The target is the RusA family crossover junction endodeoxyribonuclease from Stenotrophomonas, possibly shown as a single domain.

Target sequence: MRAQLGLALLDEPLRVRMTFTLPKPTSAPKRRVTLPSKLPDLSKLVRSTEDAITDAGLWRDDARVVECTASKRYPGEGAHALDAPGCVIEIERLLP

Starting antibody Fv, numbered sequentially along each chain: VH: QVQLKQSGAELMKPGASVKISCKATGYSIIIYPMEWVKQRPGHGLEWIGEIDPRDGKTNYNEKFKGKATLTADTSSNTAYMQLSSLTSEDSAVYYCARVRLFITIHSPLRLLVFWGQGTSVTVSS VL: DIQLTQSPASLSASVGETVTITCRASGNIYNNLAWYQQKQGKSPQLLVYNARLRMDGVPSRFSGSGSGTQYSLKINSLQPEDFGNYYCQHSNGGPFTFGGGTKLELK

Co-folded model of the target and the binder:
């Protein structure tokens, strides 16, 4: 996967939006959108993801991130929600 | 708010050249390439090429090499496309567009989210 | 280069019906497929990316599916505002390739 990215290193100031898709508990309503208000903490997901992106060499340093917004979703529920657990990251390049 | 505003409709004679402008507001064009797209009635959408305004580097769809010339002026925050040697095949609506960048499990995604309003070019005899 | 074939080229449906538009790629595109809606006289609007992911503000009645070379956009319970053209699109980090489009006409 990493080798296929072929990305130039993101080195500008960055605005980032993260959408985390989490496993839906079997006790949650099956047919209605619900919000994941349980563990894991959103801030821990964000930190872990920034570390992973940095380790993967996608951006020069997570210090380039000057604005970050994040949300949790269950699969298939809402914008940017994956059909299985994972993360979608939007990256906006800003002027230095 | 990112907005792309294009120049107005053009009525042109065969063999002439036309230059379409795309002025950006809400961001500086130096930080993203500008994409250009052609739409003929009944023919859908065709990507023409892109320009990186930082250094003027272009990448063209082979079908449009020699037809389209992309330029940019960072001081006016405006990208341009010139179409040369116009024929009836060049009658179309032309869009400028800019991507948003997303990362998923498999790859980075370049998604054409911001579009100009389109510029109609009509070539008549 | 990847070629995209959309079908049908046009279709008519009533409000409240469910329709499906398909897009076939000439080779595996690994879910790098987007769907656009273009209403009459307007610019294209991105609805779905990565085969299945909806953009902000896109109603849940729009759902994408597929893998490999076969992809679909399903519109449940059609509304009058869903009239227009639909395009699939692939990008491999370079060129943007579009399908031929599907004209959706409401009855």
């Amino acid at each position: 996967m990493r080798a296929q990215l072929g990305l130039a290193l993101l080195d500008e100031p960055l605005r980032v939006r993260m959408t985390f898709t989490l496993p839906k508990p079997t006790s949650a309503p099956k047919r209605r959108v619900t919000l994941p208000s349980k563990l894991p903490d959103l801030s821990k997901l964000v930190r872990s993801t920034e570390d992973a992106i940095t380790d993967a060499g996608l951006w020069r340093d997570d210090a380039r991130v000057v604005e970050c917004t994040a949300s949790k979703r269950y699969p298939g529920e809402g914008a940017h929600a994956l059909d299985a657990p994972g993360c979608v990251i939007e990256i906006e390049r800003l002027l230095p | 708010q990112v907005q792309l505003k294009q120049s107005g409709a053009e009525l042109m004679k065969p063999g002439a050249s036309v230059k379409i402008s795309c002025k950006a507001t809400g961001y500086s064009i130096i930080i993203y390439p500008m994409e250009w797209v052609k739409q003929r009635p009944g023919h859908g959408l065709e990507w023409i090429g892109e320009i990186d305004p930082r250094d003027g580097k272009t990448n063209y769809n082979e079908k449009f090499k020699g037809k389209a010339t992309l330029t940019a002026d960072t001081s006016s925050n405006t990208a341009y496309m010139q179409l040369s040697s116009l024929t009836s095949e060049d009658s179309a609506v032309y869009y400028c567009a800019r991507v948003r960048l997303f990362i998923t499990i498999h790859s980075p995604l370049r998604l054409l989210v911001f579009w100009g309003q389109g510029t109609s070019v009509t070539v008549s005899s | 280069d990847i070629q995209l074939t959309q079908s049908p080229a046009s279709l008519s449906a009533s409000v409240g019906e469910t329709v499906t538009i398909t897009c076939r790629a000439s080779g595996n595109i690994y879910n790098n497929l987007a769907w656009y809606q273009q209403k009459q006289g307007k610019s294209p609007q991105l609805l779905v990316y990565n085969a299945r992911l909806r953009m902000d503000g896109v109603p849940s009645r729009f759902s994408g599916s597929g893998s490999g070379t076969q992809y679909s956009l399903k519109i449940n319970s059609l509304q009058p505002e869903d009239f227009g053209n639909y395009y699939c699109q692939h990008s491999n980090g370079g060129p943007f390739t579009f399908g031929g489009g599907t004209k959706l006409e409401l009855k």

All structures and binding effects reported here were computed, not measured; they are plausible, but remain predictions.

## Trial 1: heavy-chain Y32E

The first substitution, Y32E, fell in the first heavy-chain CDR loop. In the starting design, the side chain of heavy-chain Y32 hydrogen-bonded to the backbone of target R93 and rested against that residue. Y32E was predicted to yield a binder that gripped the target just as firmly as the incumbent, so the starting design was retained. In the model, heavy-chain E32 formed a salt bridge with target R93. Heavy-chain R98 also gained a salt bridge with target E92, while light-chain D56 came near the like-charged target E90. The new attraction between opposite charges probably made up for the lost tyrosine contacts.

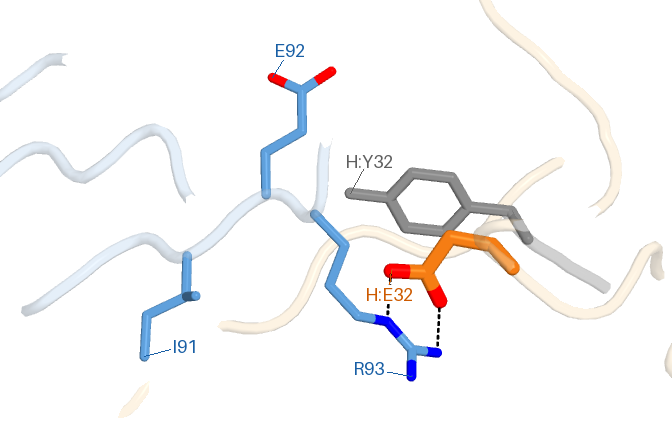
Close-up of heavy-chain Y32E, with the old side chain in gray, the new one in orange and target residues I91, E92 and R93 in blue. The close-ups each come from a single predicted structure, whose polar contacts are dashed; some don't hold up in repeat predictions, and the text doesn't count them.

## Trial 2: heavy-chain L101R

Heavy-chain L101 lies in the third CDR loop, where its backbone hydrogen-bonded to the backbone of target I91. The substitution L101R replaced a nonpolar side chain with a long, positively charged one. In terms of predicted binding, L101R was a large step backward from the incumbent, which stayed in place. The model did not settle on a reliable placement for the arginine, so the contacts cannot explain the result. One possibility is that a bulky charge was poorly accommodated where a nonpolar side chain had been.

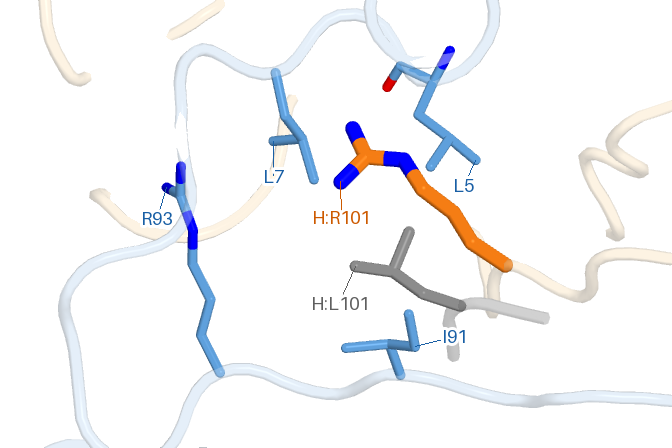
Close-up of heavy-chain L101R beside target residues L5, L7, I91 and R93.

## Trial 3: heavy-chain I31L

Heavy-chain I31, in the first CDR loop, made a backbone hydrogen bond to target R93 and rested against the same residue. The substitution I31L exchanged one nonpolar side chain for another of the same size but different branching. Predicted binding affinity following I31L turned out higher, and the substitution was carried forward into a new incumbent. The backbone hydrogen bond to target R93 remained, and heavy-chain L31 now reached target L94 and L95 as well as R93. The added contact between nonpolar side chains likely contributed to the gain.

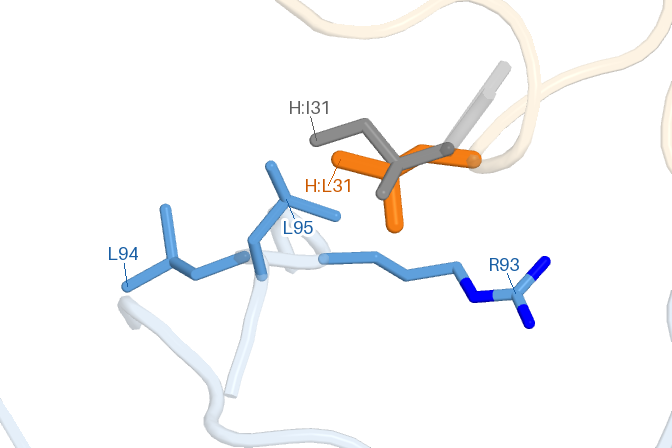
Close-up of heavy-chain I31L beside target residues R93, L94 and L95.

## Trial 4: heavy-chain Y32I + light-chain D56N

This trial paired two substitutions on different chains. Heavy-chain Y32 still hydrogen-bonded through its side chain to the backbone of target R93 and lay against it. Light-chain D56, in the second CDR loop, formed a salt bridge with target R17 and a hydrogen bond with target H80. With Y32I + D56N, the overall complex was predicted to be much more loosely bound, and the incumbent was unchanged. Neither new residue was placed reliably. Isoleucine has no side-chain group for hydrogen bonding and asparagine carries no charge, so both swaps may have removed useful polar contacts. The pair leaves their separate effects unresolved.

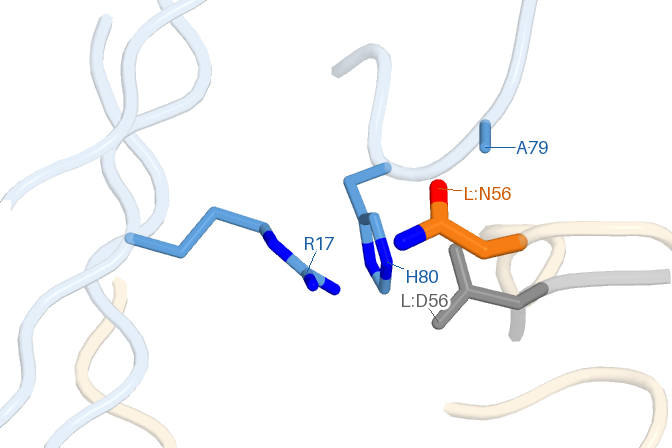
Close-up of light-chain D56N beside target residues R17, A79 and H80.

## Trial 5: heavy-chain P108D

Heavy-chain P108, late in the third CDR loop, rested against target M1, Q4 and L5. The substitution P108D put a negatively charged side chain in place of the proline. It was predicted to yield a binder that gripped the target about as firmly as the incumbent, and the proline was kept. Heavy-chain D108 made only a faint contact with target Q4. Losing most of the local contact at so little predicted cost suggests that the proline's contacts contributed little to binding.

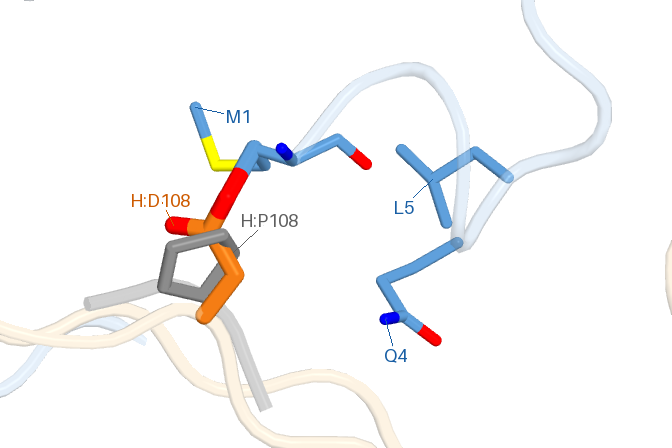
Close-up of heavy-chain P108D beside target residues M1, Q4 and L5.

## Trial 6: heavy-chain R110T + light-chain M55Q

Heavy-chain R110, near the end of the third CDR loop, lay against target L5. Light-chain M55, in the second CDR loop, made slight contact with target A79 and H80. The trial combined R110T with M55Q. In terms of predicted binding, the pair was a step backward from the incumbent, and neither substitution was kept. Heavy-chain T110 gained a hydrogen bond to target Q4 and contacts with Q4 and L7, whereas light-chain Q55 had no lasting contact. The whole binder also shifted: heavy-chain P33 lost target L7, F102 lost H80 and P108 lost L5, despite new light-chain contacts with Q4 from S91 and F96. The new contacts probably did not offset those losses, but the trial cannot assign the result to either substitution.

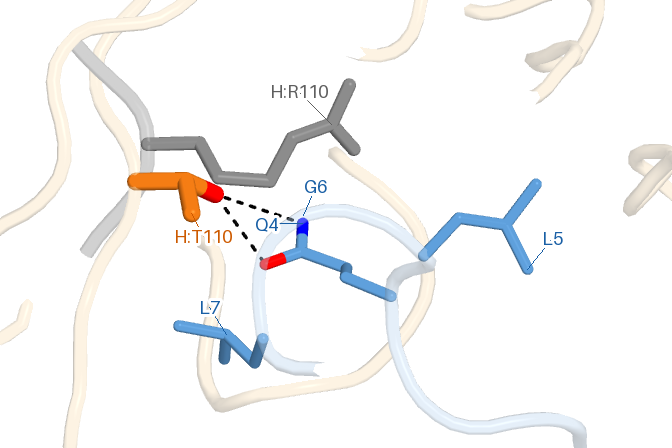
Close-up of heavy-chain R110T beside target residues Q4, L5, G6 and L7.

## Trial 7: heavy-chain R100F

Heavy-chain R100, in the third CDR loop, formed a salt bridge with target E90 while sitting near the like-charged target R17. The substitution R100F exchanged this positive charge for an uncharged aromatic ring. Predicted binding affinity following R100F turned out far lower, so the arginine stayed. The phenylalanine had no dependable placement in the model. Phenylalanine cannot form a salt bridge with target E90, and that loss is a likely part of the reason.

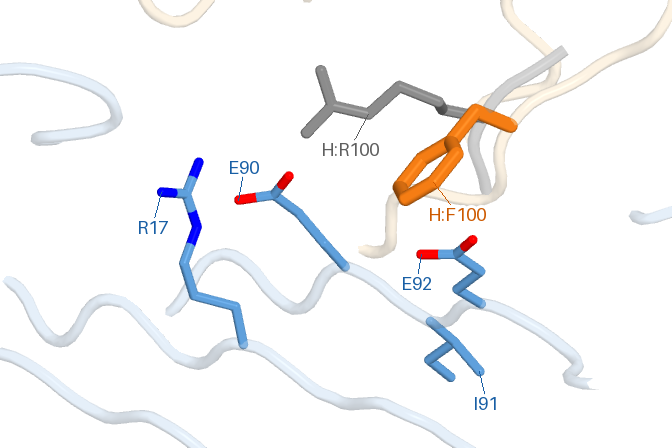
Close-up of heavy-chain R100F beside target residues R17, E90, I91 and E92.

## Trial 8: heavy-chain F102N + heavy-chain I103L

These two neighbors occupy the third heavy-chain CDR loop. Heavy-chain F102 lay against target H80 and E90. Heavy-chain I103 rested against target I91, and its backbone hydrogen-bonded to the backbone of target I89. With F102N + I103L, the overall complex was predicted to be far more loosely bound, and both original residues were retained. Neither replacement could be positioned reliably. Asparagine is smaller and more polar than phenylalanine, so lost aromatic contact may have contributed, but the effect of I103L was not isolated.

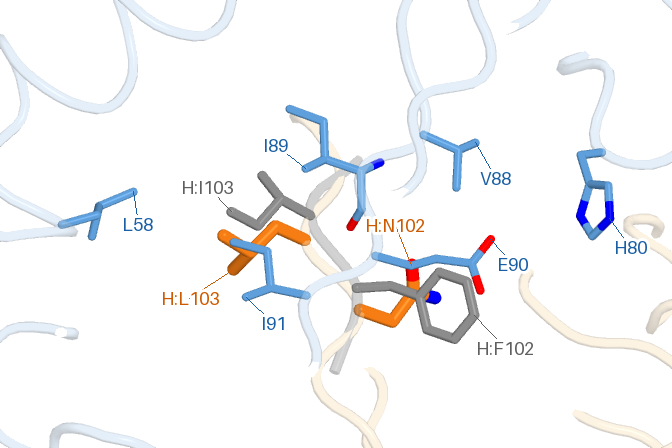
Close-up of heavy-chain F102N and I103L beside target residues L58, H80, V88, I89, E90 and I91.

## Trial 9: light-chain Y49H + light-chain D56T

Light-chain Y49, a framework residue, hydrogen-bonded to target H80 and lay against H80 and V88. Light-chain D56 again made a salt bridge with target R17 and a hydrogen bond with H80. The combination Y49H + D56T was predicted to yield a binder that gripped the target less firmly than the incumbent, so neither substitution was adopted. Light-chain H49 kept only a light touch on target H80, and T56 had no lasting contact. The backbone hydrogen bond between light-chain R54 and target H80 also disappeared, although heavy-chain I103 gained contact with target I89. The loss of polar contacts around R17 and H80 plausibly weakened this side, with the two contributions still entangled.

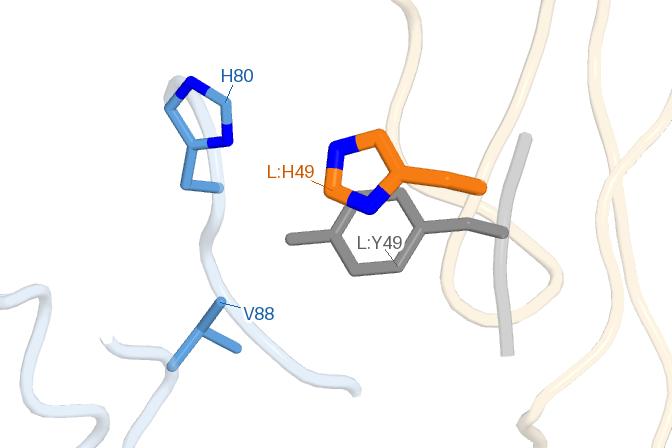
Close-up of light-chain Y49H beside target residues H80 and V88.

## Trial 10: heavy-chain L31R

Heavy-chain L31, carried forward from trial 3, made a backbone hydrogen bond to target R93 and lay against R93, L94 and L95. The substitution L31R introduced a positive charge there. In terms of predicted binding, L31R was a step backward from the incumbent, and leucine was retained. Heavy-chain R31 formed a salt bridge with target E92 but also sat near the like-charged target R15. It lost the leucine's contacts, while nearby heavy-chain S28, Y32 and P33 lost their contacts with target L95, R93 and L7, respectively. One new salt bridge probably did not compensate for the lost nonpolar contact.

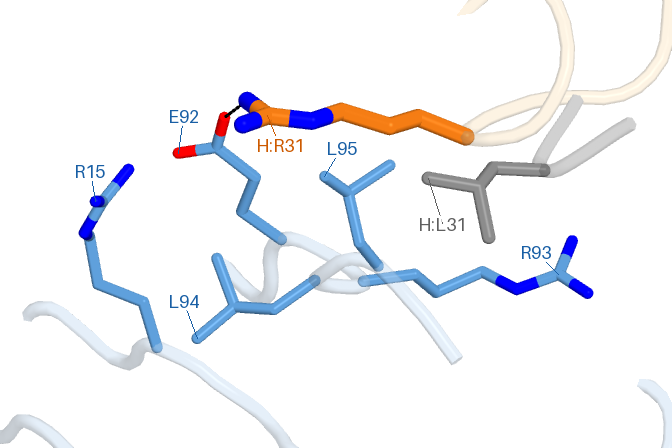
Close-up of heavy-chain L31R beside target residues R15, E92, R93, L94 and L95.

## Trial 11: heavy-chain P33N + light-chain G94T

Heavy-chain P33, in the first CDR loop, lay against target L7. Light-chain G94, in the third CDR loop, had no lasting target contact. The trial joined P33N to G94T. Predicted binding affinity following the pair turned out higher, and both substitutions entered the new incumbent. Neither new side chain held a steady contact with the target. Elsewhere, heavy-chain Y32 gained a hydrogen bond and close contact with target E92, and R98 gained a salt bridge with the same residue, while heavy-chain R54 lost its salt bridge with target E12. The added contacts at E92 may account for the gain, though how the substitutions produced them is unclear.

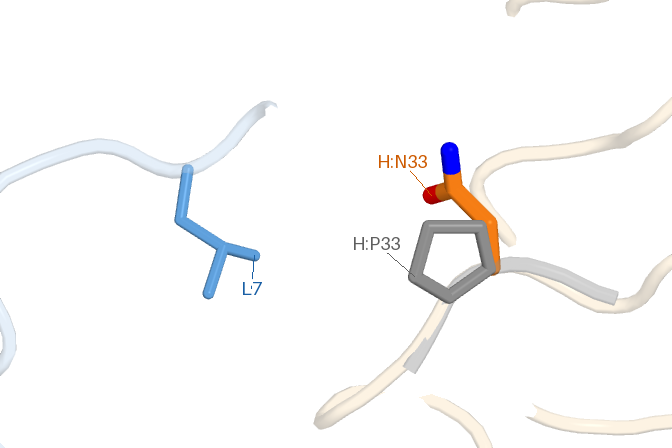
Close-up of heavy-chain P33N beside target residue L7.

## Trial 12: light-chain M55F

Light-chain M55 still made only slight contact with target A79 and H80. The substitution M55F placed a larger, aromatic side chain at this position. With M55F, the overall complex was predicted to be more loosely bound, and methionine was kept. Light-chain F55 did lie against target H80, and light-chain D56 and heavy-chain F102 gained contacts with H80 and V88, respectively. On the other side, the contacts of heavy-chain Y32 and R98 with target E92 were lost. More local contact therefore did not mean better predicted binding; losing the polar contacts at E92 is a plausible reason.

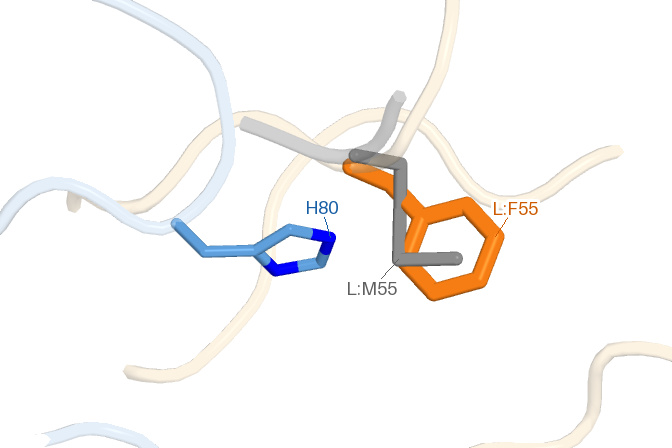
Close-up of light-chain M55F beside target residue H80.

## Trial 13: heavy-chain R100K

In the incumbent of this stage, heavy-chain R100 made only faint contact with target E90, I91 and E92. The substitution R100K preserved the positive charge on a different side chain. It was predicted to yield a binder that gripped the target more firmly than the incumbent, and lysine was carried forward. Heavy-chain K100 lay against target E90 and formed a salt bridge with it, despite sitting near the like-charged target R17. Heavy-chain P108 lost its contact with target Q4. The closer pairing of opposite charges at E90 likely outweighed that loss.

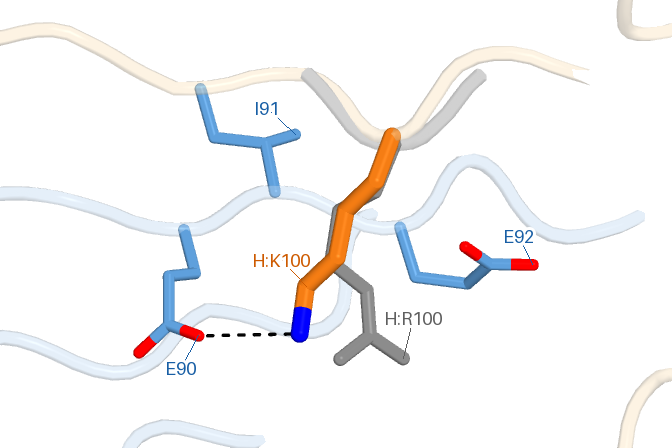
Close-up of heavy-chain R100K beside target residues E90, I91 and E92.

## Trial 14: heavy-chain L31F + heavy-chain D52G

Heavy-chain L31 now lay against target E12, R93, L94 and L95 and kept its backbone hydrogen bond to R93. Heavy-chain D52, in the second CDR loop, had no lasting target contact. The trial combined L31F with D52G. In terms of predicted binding, the pair was a step backward from the incumbent, and neither substitution was kept. Heavy-chain F31 retained the backbone hydrogen bond and most contacts but lost target L94; G52 remained without contact. Heavy-chain I30, L101 and I103 also lost contacts with target L95, R93 and I89, respectively. Reduced nonpolar contact may explain part of the decline, although the pair does not show which substitution caused it.

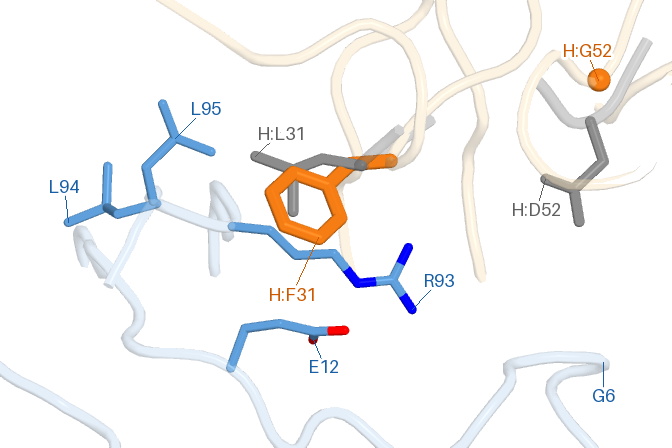
Close-up of heavy-chain L31F and D52G beside target residues G6, E12, R93, L94 and L95.

## Trial 15: heavy-chain N33A + heavy-chain P108T

Heavy-chain N33, carried forward from trial 11, had no lasting target contact, while P108 lay against target M1. The trial combined N33A with P108T. Predicted binding affinity following the pair turned out about the same, and the incumbent kept N33 and P108. Heavy-chain A33 also stayed clear of the target, and T108 made only marginal contact with target L58. Heavy-chain R110 gained contact with target L7. Since little direct contact was at stake at either position, the small net effect is unsurprising.

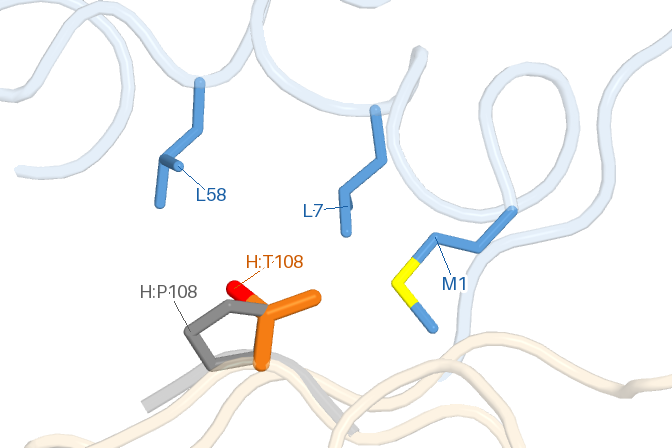
Close-up of heavy-chain P108T beside target residues M1, L7 and L58.

## Trial 16: heavy-chain I105H + heavy-chain H106M

Heavy-chain I105 and H106 are adjacent in the third CDR loop. I105 made faint contact with target C87, and H106 lay against target A52. The substitutions were I105H and H106M. With both in place, the overall complex was predicted to be more tightly bound, and the pair was carried forward. Heavy-chain H105 made slight contact with target L82 and C87, while M106 reached both A52 and I53. Heavy-chain T104 gained contact with target V88, and light-chain L53 with H80 and V88. Methionine's nonpolar side chain probably suited A52 and I53, but the contribution of I105H was not separated.

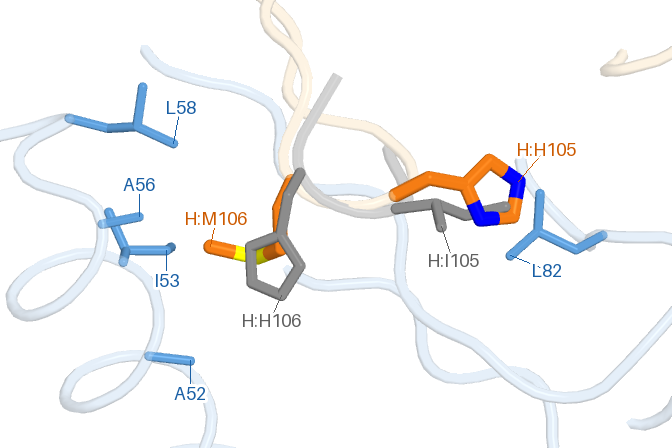
Close-up of heavy-chain I105H and H106M beside target residues A52, I53, A56, L58 and L82.

## Trial 17: heavy-chain R110E

The side chain of heavy-chain R110 hydrogen-bonded to the backbone of target A3, and the residue lay against target G6. The substitution R110E reversed its charge. It was predicted to yield a binder that gripped the target about as firmly as the incumbent, and arginine was retained. The side chain of heavy-chain E110 instead hydrogen-bonded to the backbone of target L5. One backbone hydrogen bond thus replaced another, which may be why reversing the charge mattered little.

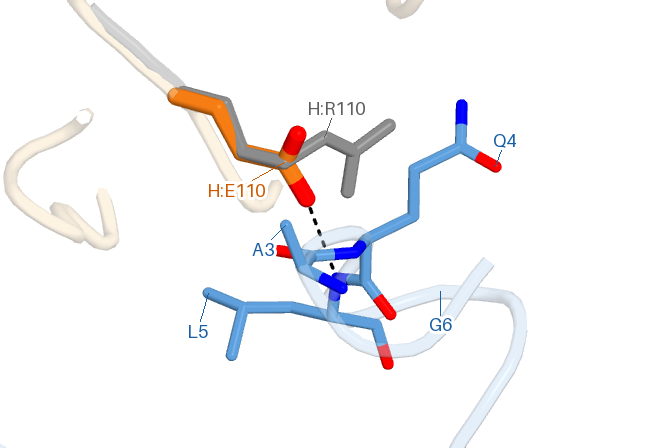
Close-up of heavy-chain R110E beside target residues A3, Q4, L5 and G6.

## The final design

The overall best was the incumbent established in trial 16. It carried heavy-chain I31L + P33N + R100K + I105H + H106M and light-chain G94T, and was predicted to bind far better than the starting design.

Final antibody Fv: VH: QVQLKQSGAELMKPGASVKISCKATGYSIILYNMEWVKQRPGHGLEWIGEIDPRDGKTNYNEKFKGKATLTADTSSNTAYMQLSSLTSEDSAVYYCARVKLFITHMSPLRLLVFWGQGTSVTVSS VL: DIQLTQSPASLSASVGETVTITCRASGNIYNNLAWYQQKQGKSPQLLVYNARLRMDGVPSRFSGSGSGTQYSLKINSLQPEDFGNYYCQHSNGTPFTFGGGTKLELK

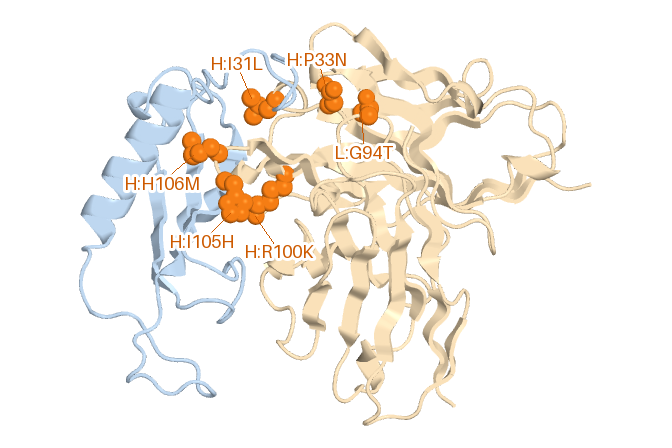
The whole final complex, with the target in pale blue, the binder in pale orange and the side chains that differ from the start shown as orange spheres.

## What this target wants from a binder

The predictions favor a heavy chain that combines nonpolar contact with well-placed charge. At heavy-chain position 31, leucine suited target R93, L94 and L95 better than isoleucine or arginine; phenylalanine also fared worse, but only alongside D52G. At position 32, tyrosine and glutamate were predicted to serve equally well, so a side chain capable of polar contact with target R93 appears useful. Isoleucine there failed only in combination with light-chain D56N.

In the third heavy-chain CDR loop, position 100 favors a positive charge facing target E90, with lysine preferred over arginine and phenylalanine strongly disfavored. Leucine is favored over arginine at position 101. F102 and I103 are best left together, since their joint replacement was costly. Methionine at 106 offers nonpolar contact to target A52 and I53, but its benefit was seen only with H105. Heavy-chain R98 is also worth preserving for its modelled salt bridge with target E92, although it was never varied.

On the light chain, the predictions favor keeping Y49 and D56 for their contacts with target H80 and, for D56, R17; their individual importance remains uncertain. R52, paired with target D83, was not tested. Methionine at 55 is preferred over phenylalanine, a caution against adding bulk merely to gain contact.

Heavy-chain positions 108 and 110 look more forgiving: P108D and R110E each changed little. The main things to avoid are a charged side chain at heavy-chain 31 or 101, an uncharged aromatic at 100, and any local gain that costs the contacts at target E92.